The target is BolA-like protein 2.

Target sequence: MELSADYLREKLRQDLEAEHVEVEDTTLNRCATSFRVLVVSAKFEGKPLLQRHRLVNECLAEELPHIHAFEQKTLTPEQWTRQRRE

Starting nanobody, numbered sequentially along its chain: QVQLVESGGGLVQAGGSLRLSCAASGISSSSGVMAWYRQDPGKQRALVARISSGGRTDYDDSVKGRFTISRDNAKNTVHLQMNSLKPEDTAVYYCNAHSYWSGRDYWGQGTQVTVSS

Predicted structure:
Amino acid sequence: MELSADYLREKLRQDLEAEHVEVEDTTLNRCATSFRVLVVSAKFEGKPLLQRHRLVNECLAEELPHIHAFEQKTLTPEQWTRQRRE
Amino acid sequence: QVQLVESGGGLVQAGGSLRLSCAASGISSSSGVMAWYRQDPGKQRALVARISSGGRTDYDDSVKGRFTISRDNAKNTVHLQMNSLKPEDTAVYYCNAHSYWSGRDYWGQGTQVTVSS
Repeated sequence: MELSADYLREKLRQDLEAEHVEVEDTTLNRCATSFRVLVVSAKFEGKPLLQRHRLVNECLAEELPHIHAFEQKTLTPEQWTRQRRE
Repeated sequence: QVQLVESGGGLVQAGGSLRLSCAASGISSSSGVMAWYRQDPGKQRALVARISSGGRTDYDDSVKGRFTISRDNAKNTVHLQMNSLKPEDTAVYYCNAHSYWSGRDYWGQGTQVTVSS
């Protein structure tokens, strides 16, 4: 199975109704498929970080077994507004 | 691996047009800030055009009205339409992607644009 940053971005966008998604392919030497993702969703509001990460992991339950390293940042829309410079 | 590959550069007469393309892989061009920079010999890279994740565009004053930056989300590409070209537009043009995850910038290897008088 070959996973792409665009595939993951669109799936996270749809399943979490995300306002913004950034996916980077961090795979080294074409081995050990790895990604980092930034996801902005209203579904994260009021949730502690562990619960936010569980939502992402549930969305990618079929993909994660094929990913060696997976890093995520999960932001509320308010947190995103502050990060992208307001 | 994040890669940016520029294409579309070349030699063109003054008054002509070129369309630069930047194909991104390993990062989504629709989710971050993408930009075109130029570099003149012996100088630092200078911003030409920028498109934000929300679609806002910014241009250097010298290219406003002549250049247009755009994004094709389906193809994960960013374009720079260069119209009414002048000899002073001659430079190497670089594609740039900014990652909000890391705060890092990624760069292409550049494409030469040469405008003859």

All structures and outcomes described here are computed predictions, not laboratory measurements.

## Step 1: W101->L

The first mutation is W101->L in the binder's CDR3. The tryptophan lies against target R36, V37, L38, E71 and K73 and hydrogen-bonds to the backbone of V37, while its own backbone bonds to E22 and K73.

The change is predicted to weaken binding, so the starting design remains the baseline. The variant has no reliable pose. Leucine is hydrophobic, but it probably cannot replace the broad indole ring and its NH donor.

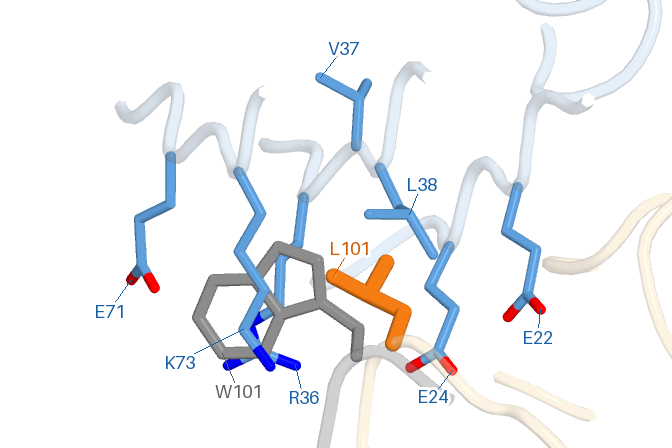
W101->L near target R36, V37, L38 and K73, with the old side chain gray, the new one orange and target residues blue. The close-ups each come from a single predicted structure, whose polar contacts are dashed; the text follows the consensus of the predictions, so the two can differ.

## Step 2: Y100->I

Next door, Y100->I replaces a tyrosine that rests on target W80 and R84 and uses its backbone to hydrogen-bond with E22 and Q83.

Predicted affinity falls sharply, and the mutation is dropped. No binding geometry can be assigned with confidence. Isoleucine branches at its beta carbon, which may hinder the backbone conformation those bonds require.

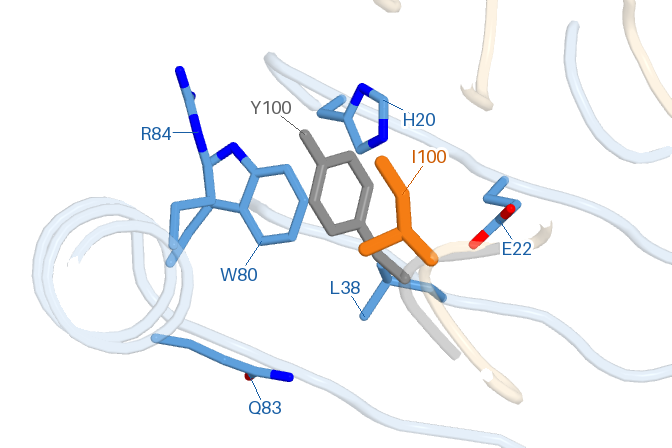
Y100->I with target E22, W80, Q83 and R84.

## Step 3: Y100->G

Y100->G removes the same side chain altogether, and with it the ring that meets target W80 and R84.

Computed binding is about unchanged, and the baseline keeps tyrosine. Glycine retains the backbone bonds to target E22 and Q83, but the pose shifts. Binder H98 now meets target W80 and Q83, and binder S53 bonds to the backbone of target V21. Meanwhile binder Q1, G26 and I27 lose their hold on target E24 and D25. The ring thus seems dispensable if the backbone bonds survive and other contacts compensate.

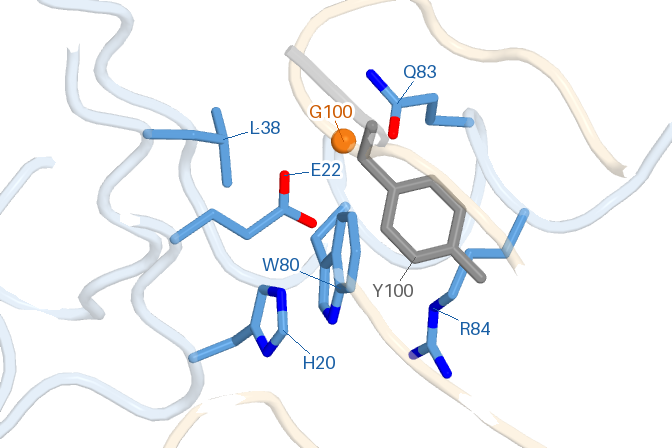
Y100->G with target E22, W80, Q83 and R84.

## Step 4: G32->N

In CDR1, G32->N adds a short amide where the binder's glycine only grazes target H20.

Predicted affinity holds level, and glycine stays. The asparagine contacts and hydrogen-bonds to target E22, and binder Y106 gains a bond to target R36. However, binder S99 loses its bond to E22, so the gains may be offset by this exchange of partners.

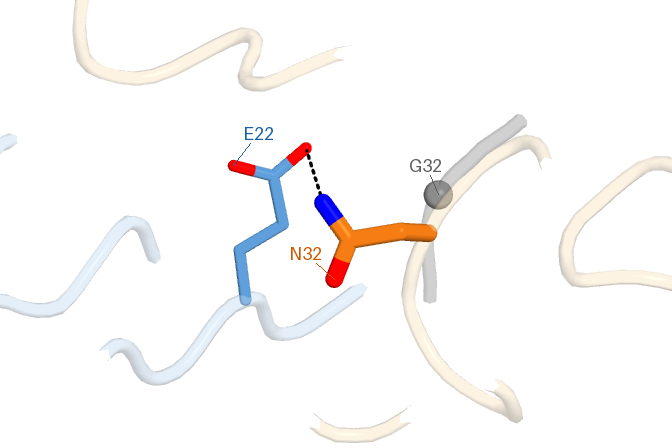
G32->N beside target E22.

## Step 5: I27->P

I27->P alters a CDR1 residue that leans against target E24.

This is computed to be unfavorable and is not kept. The variant's placement is uncertain. Proline restricts the backbone, which could disturb the neighboring main-chain pairing of binder G26 with target D25.

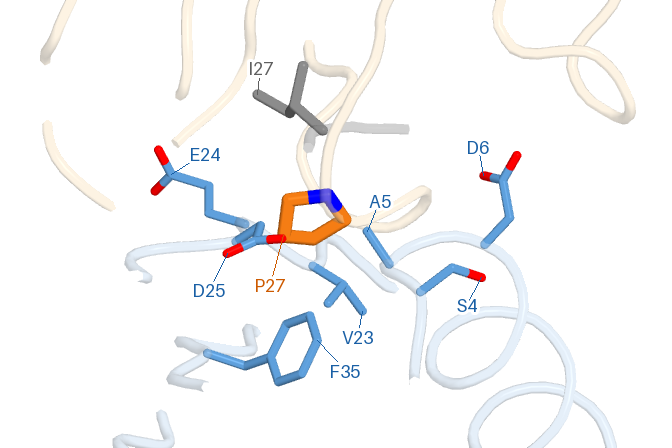
I27->P laid onto the earlier design's pose, near target V23, E24 and D25.

## Step 6: W101->K

W101->K puts a flexible, charged chain in place of the CDR3 indole that spans target R36, V37, L38, E71 and K73.

Computed binding goes down steeply, leaving the baseline as it is. No dependable pose emerges. Although target E71 is acidic, R36 and K73 could repel a lysine. Like leucine, it also lacks the flat surface this site appears to favor.

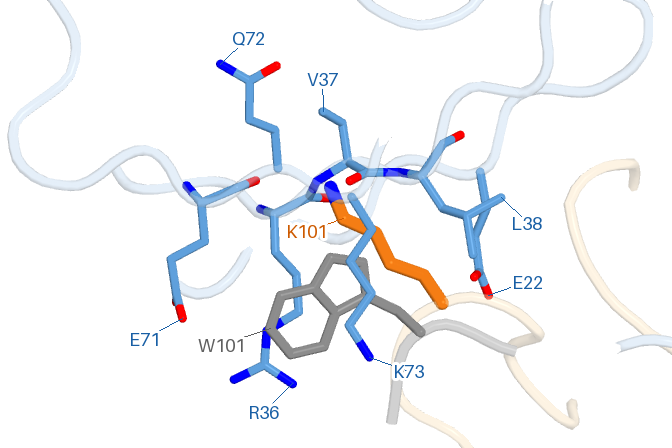
W101->K laid onto the earlier design's pose, near target R36, L38, E71 and K73.

## Step 7: Y100->K

Y100->K tries lysine where the CDR3 tyrosine lies on target W80 and R84.

The mutation is predicted to destabilize the complex and is discarded. Its pose is unresolved. Since glycine is tolerated, the missing ring alone is an unlikely cause. A positive charge beside target R84 may be the added cost.

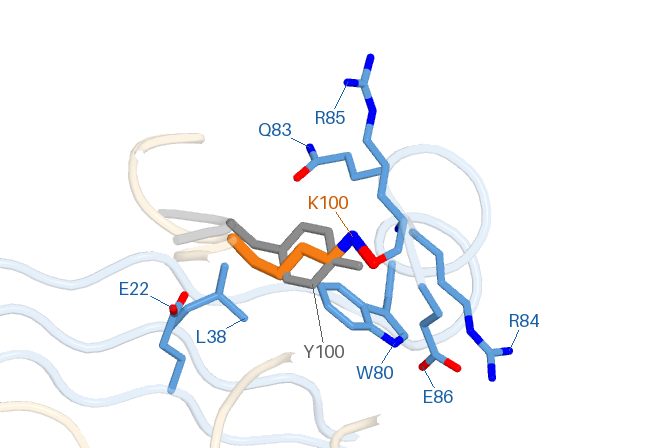
Y100->K with target E22, W80, Q83 and R84.

## Step 8: S28->D

S28->D introduces a negative charge at a CDR1 serine that lightly brushes target D6, R9 and V23.

Predicted affinity falls, so serine stays. The variant cannot be placed reliably. Aspartate could in principle pair with target R9, but repulsion from D6 on the same helix may outweigh that attraction.

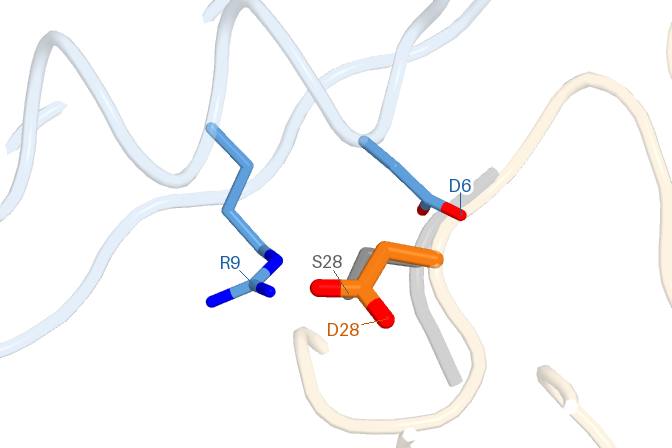
S28->D near target D6 and R9.

## Step 9: S53->F

In CDR2, S53->F swaps a serine in marginal contact with target H20 for a large aromatic residue.

The mutation is predicted to strengthen binding, and this design becomes the baseline. Yet the phenylalanine makes no consistent contact with the target. Instead, binder S28 settles against target A5 and D6 and pairs backbones with V23, while binder Y100 loses its bond to target Q83. The benefit may be indirect, since F53's own contacts do not explain it.

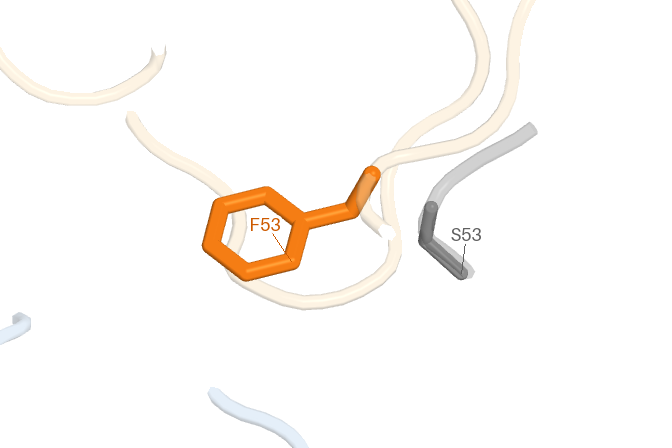
S53->F with the old binder laid onto the new pose and no target residue close enough to draw.

## Step 10: S29->Q

With F53 in place, S29->Q lengthens a CDR1 side chain that sits against target E22.

Computed binding goes up, and Q29 joins the baseline. Glutamine keeps the contact with E22 and adds a hydrogen bond, plausibly because its amide can reach and donate to the carboxylate. Binder F53 now touches target R84, while binder S31 no longer rests against target H20.

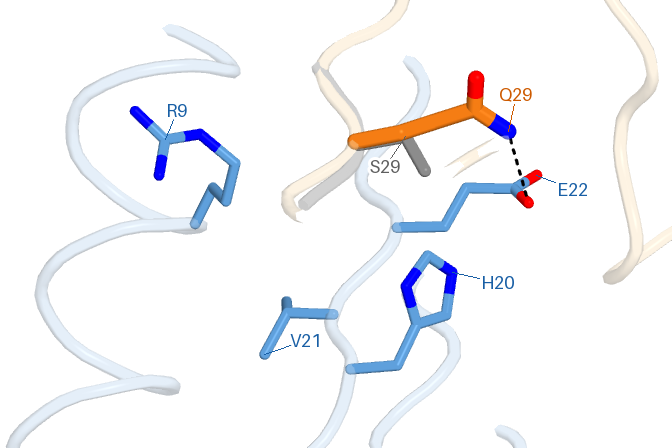
S29->Q with target R9, H20, V21 and E22.

## Step 11: S31->I

S31->I places a branched hydrocarbon at a CDR1 serine that still hydrogen-bonds to target H20.

This is computed to be strongly unfavorable, and the baseline keeps serine. No trustworthy pose results. Isoleucine has no hydroxyl and is bulkier, which probably suits this polar stretch of target strand poorly.

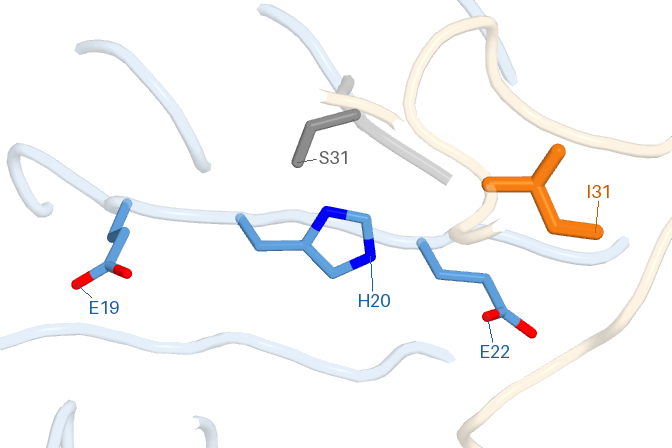
S31->I laid onto the earlier design's pose, near target E19, H20 and E22.

## Step 12: G32->Q

G32->Q returns to the CDR1 glycine at the fringe of target H20, now in a binder carrying Q29 and F53.

Predicted affinity rises, and the mutation is carried forward. The glutamine lies along target E22. Binder Q1 gains backbone bonds with target D25 and T27, binder I27 moves from target E22 to E24, and binder S28 gives up its packing against target A5 and R9. The long side chain may fill a gap and help seat CDR1 along the strand.

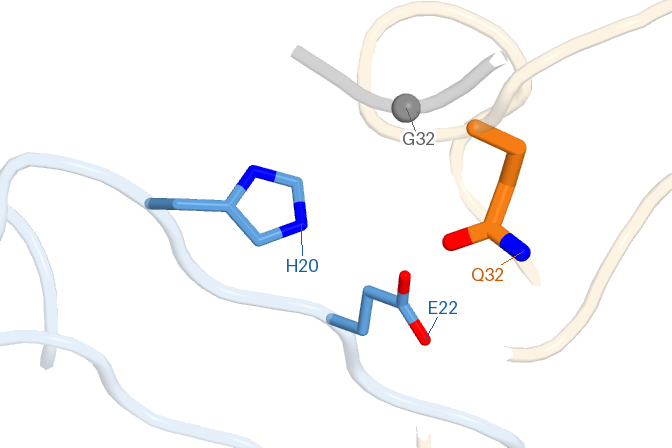
G32->Q with target H20 and E22.

## Step 13: G26->Y

G26->Y adds a ring to the CDR1 glycine whose backbone pairs with that of target D25.

The complex is predicted to be greatly destabilized, so glycine is retained. Tyrosine preserves the pairing and adds contact with D25. Binder S31 also reaches target R9, and binder S99 bonds to target E22. But binder Q1 loses its newly gained bonds to target D25 and T27, and binder I27 leaves target E24. A large side chain here may displace the binder's N-terminus.

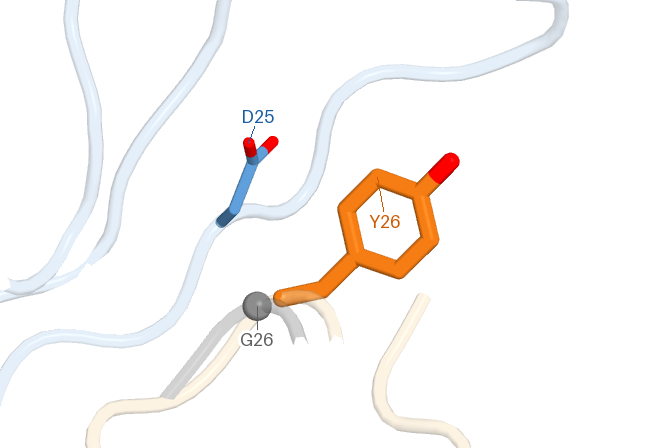
G26->Y beside target D25.

## Step 14: Q32->N

Q32->N removes one methylene from the CDR1 glutamine lying along target E22.

Computed binding drops heavily, and glutamine stays. The variant has no well-defined pose. The shorter amide may be unable to make the same contact. Asparagine is roughly equal to glycine in step 4, so the size of this loss may also reflect the changed surroundings.

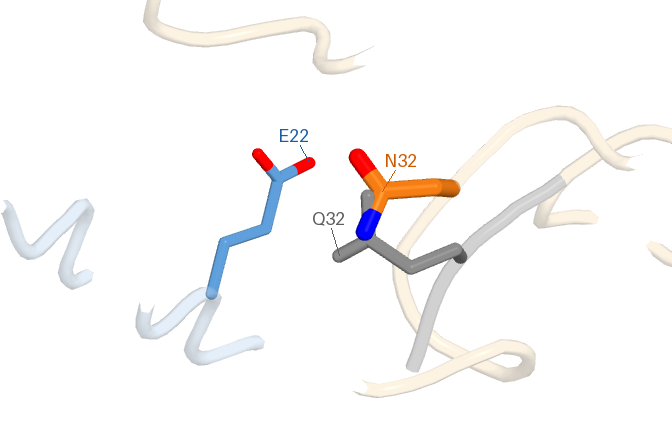
Q32->N beside target E22.

## Step 15: S31->I

S31->I is now tried on the baseline containing Q32, where the binder's serine hydrogen-bonds to the backbone of target V21.

It is predicted to weaken binding severely and is again set aside. Isoleucine touches target E22 but loses the V21 bond. Binder S28 trades its hydrogen bonds with target D6 and R9 for bonds to the V23 backbone and packing against R9, and binder I27 leaves target E24. The new contacts apparently cannot replace the serine's polar link.

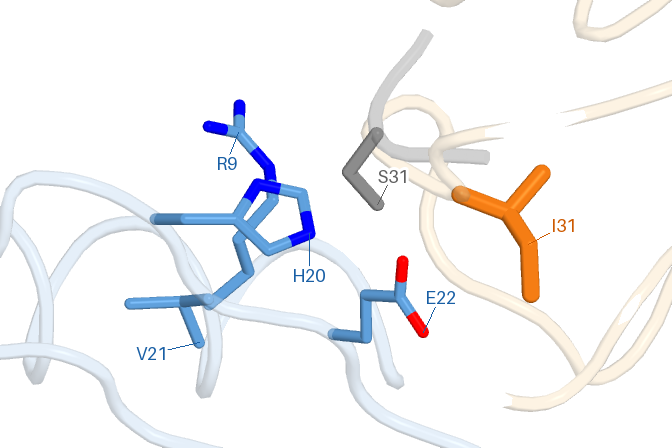
S31->I with target R9, H20, V21 and E22.

## Step 16: G26->L

G26->L tests an aliphatic side chain at the CDR1 glycine paired with target D25.

Predicted affinity falls a long way, and the baseline is unchanged. Leucine keeps the pairing and touches D25, while binder S99 switches its hydrogen bond from target E24 to E22. As with tyrosine, binder Q1 loses bonds to target D25 and T27. The shared loss suggests that bulk at position 26 interferes with the N-terminus.

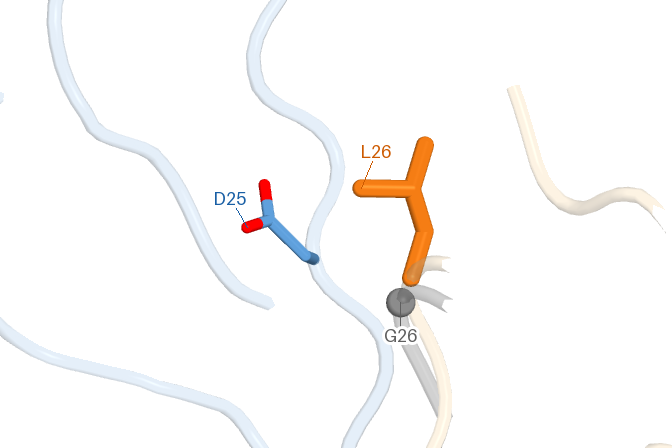
G26->L beside target D25.

## Step 17: Y100->I

Y100->I is applied to the current baseline, whose CDR3 tyrosine lies against target E22, W80 and R84, with backbone bonds to E22 and Q83.

The mutation is computed to be highly unfavorable and is not adopted. As in step 2, the pose is uncertain. Whatever isoleucine disturbs, perhaps the local backbone shape, the CDR1 and CDR2 changes do not make up for it.

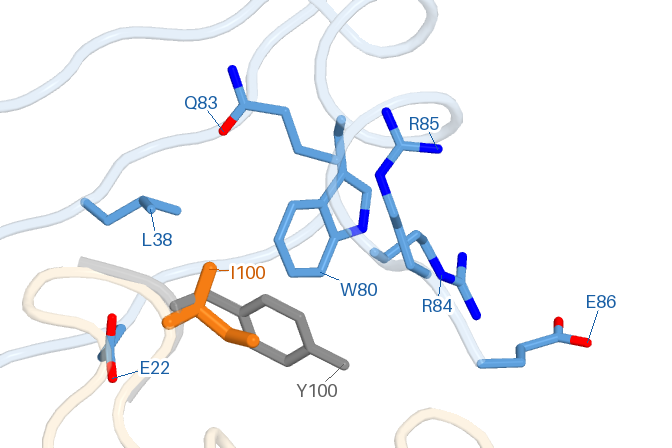
Y100->I with target E22, W80, Q83 and R84.

## Step 18: S31->P

S31->P puts a rigid ring at the CDR1 serine bonded to the backbone of target V21.

Computed binding goes down markedly, so serine remains. Proline makes no lasting target contact, and binder I27 and S28 rearrange as in step 15. Neither proline nor isoleucine has a side-chain donor, which points to the serine hydroxyl as the likely missing piece.

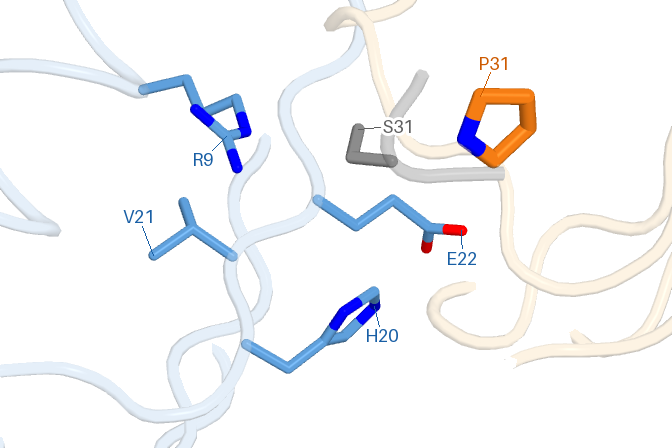
S31->P with target R9, H20, V21 and E22.

## What the predictions favor

The best design is the baseline from step 12, carrying S29->Q, G32->Q and S53->F. It has a confidently modelled interface and is predicted to bind far more strongly than the starting nanobody.

Final sequence: QVQLVESGGGLVQAGGSLRLSCAASGISQSSQVMAWYRQDPGKQRALVARISFGGRTDYDDSVKGRFTISRDNAKNTVHLQMNSLKPEDTAVYYCNAHSYWSGRDYWGQGTQVTVSS

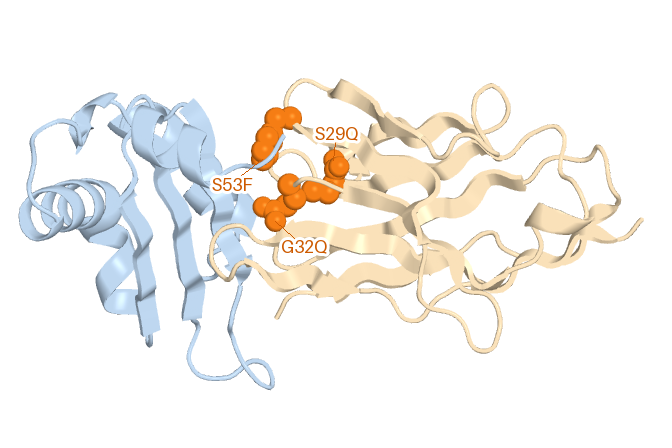
The whole final complex, with the target pale blue, the binder pale orange and the side chains that differ from the start as orange spheres.

In CDR3, the predictions favor tryptophan at binder position 101, covering target R36, V37, L38, E71 and K73 and bonding to the V37 backbone. Position 100 supplies backbone bonds to target E22 and Q83. Tyrosine suits it, and glycine is tolerated in the starting design with a shifted pose. Binder S99 and Y106, neither of them varied, hydrogen-bond to target E24.

CDR1 follows the target strand from V21 to D25. The favored binder residues are glycine at 26, which seems to leave room for Q1, isoleucine at 27 against target E24, and serines at 28 and 31. These small polar residues bond to target D6 and R9 and to the V21 backbone, respectively. Glutamine is favored at binder position 32, against target E22, and at 29, although Q29's own contact does not persist in the final model. In CDR2, phenylalanine is favored at 53, where it eventually lies against target H20, W80, R84 and E86.

The predictions argue against leucine or lysine at binder position 101, isoleucine or lysine at 100, bulk at 26, proline at 27, aspartate at 28, isoleucine or proline at 31, and shortening Q32 to asparagine. Overall, they favor keeping the CDR3 aromatics and the backbone pairing intact while adding long, neutral amides near target E22.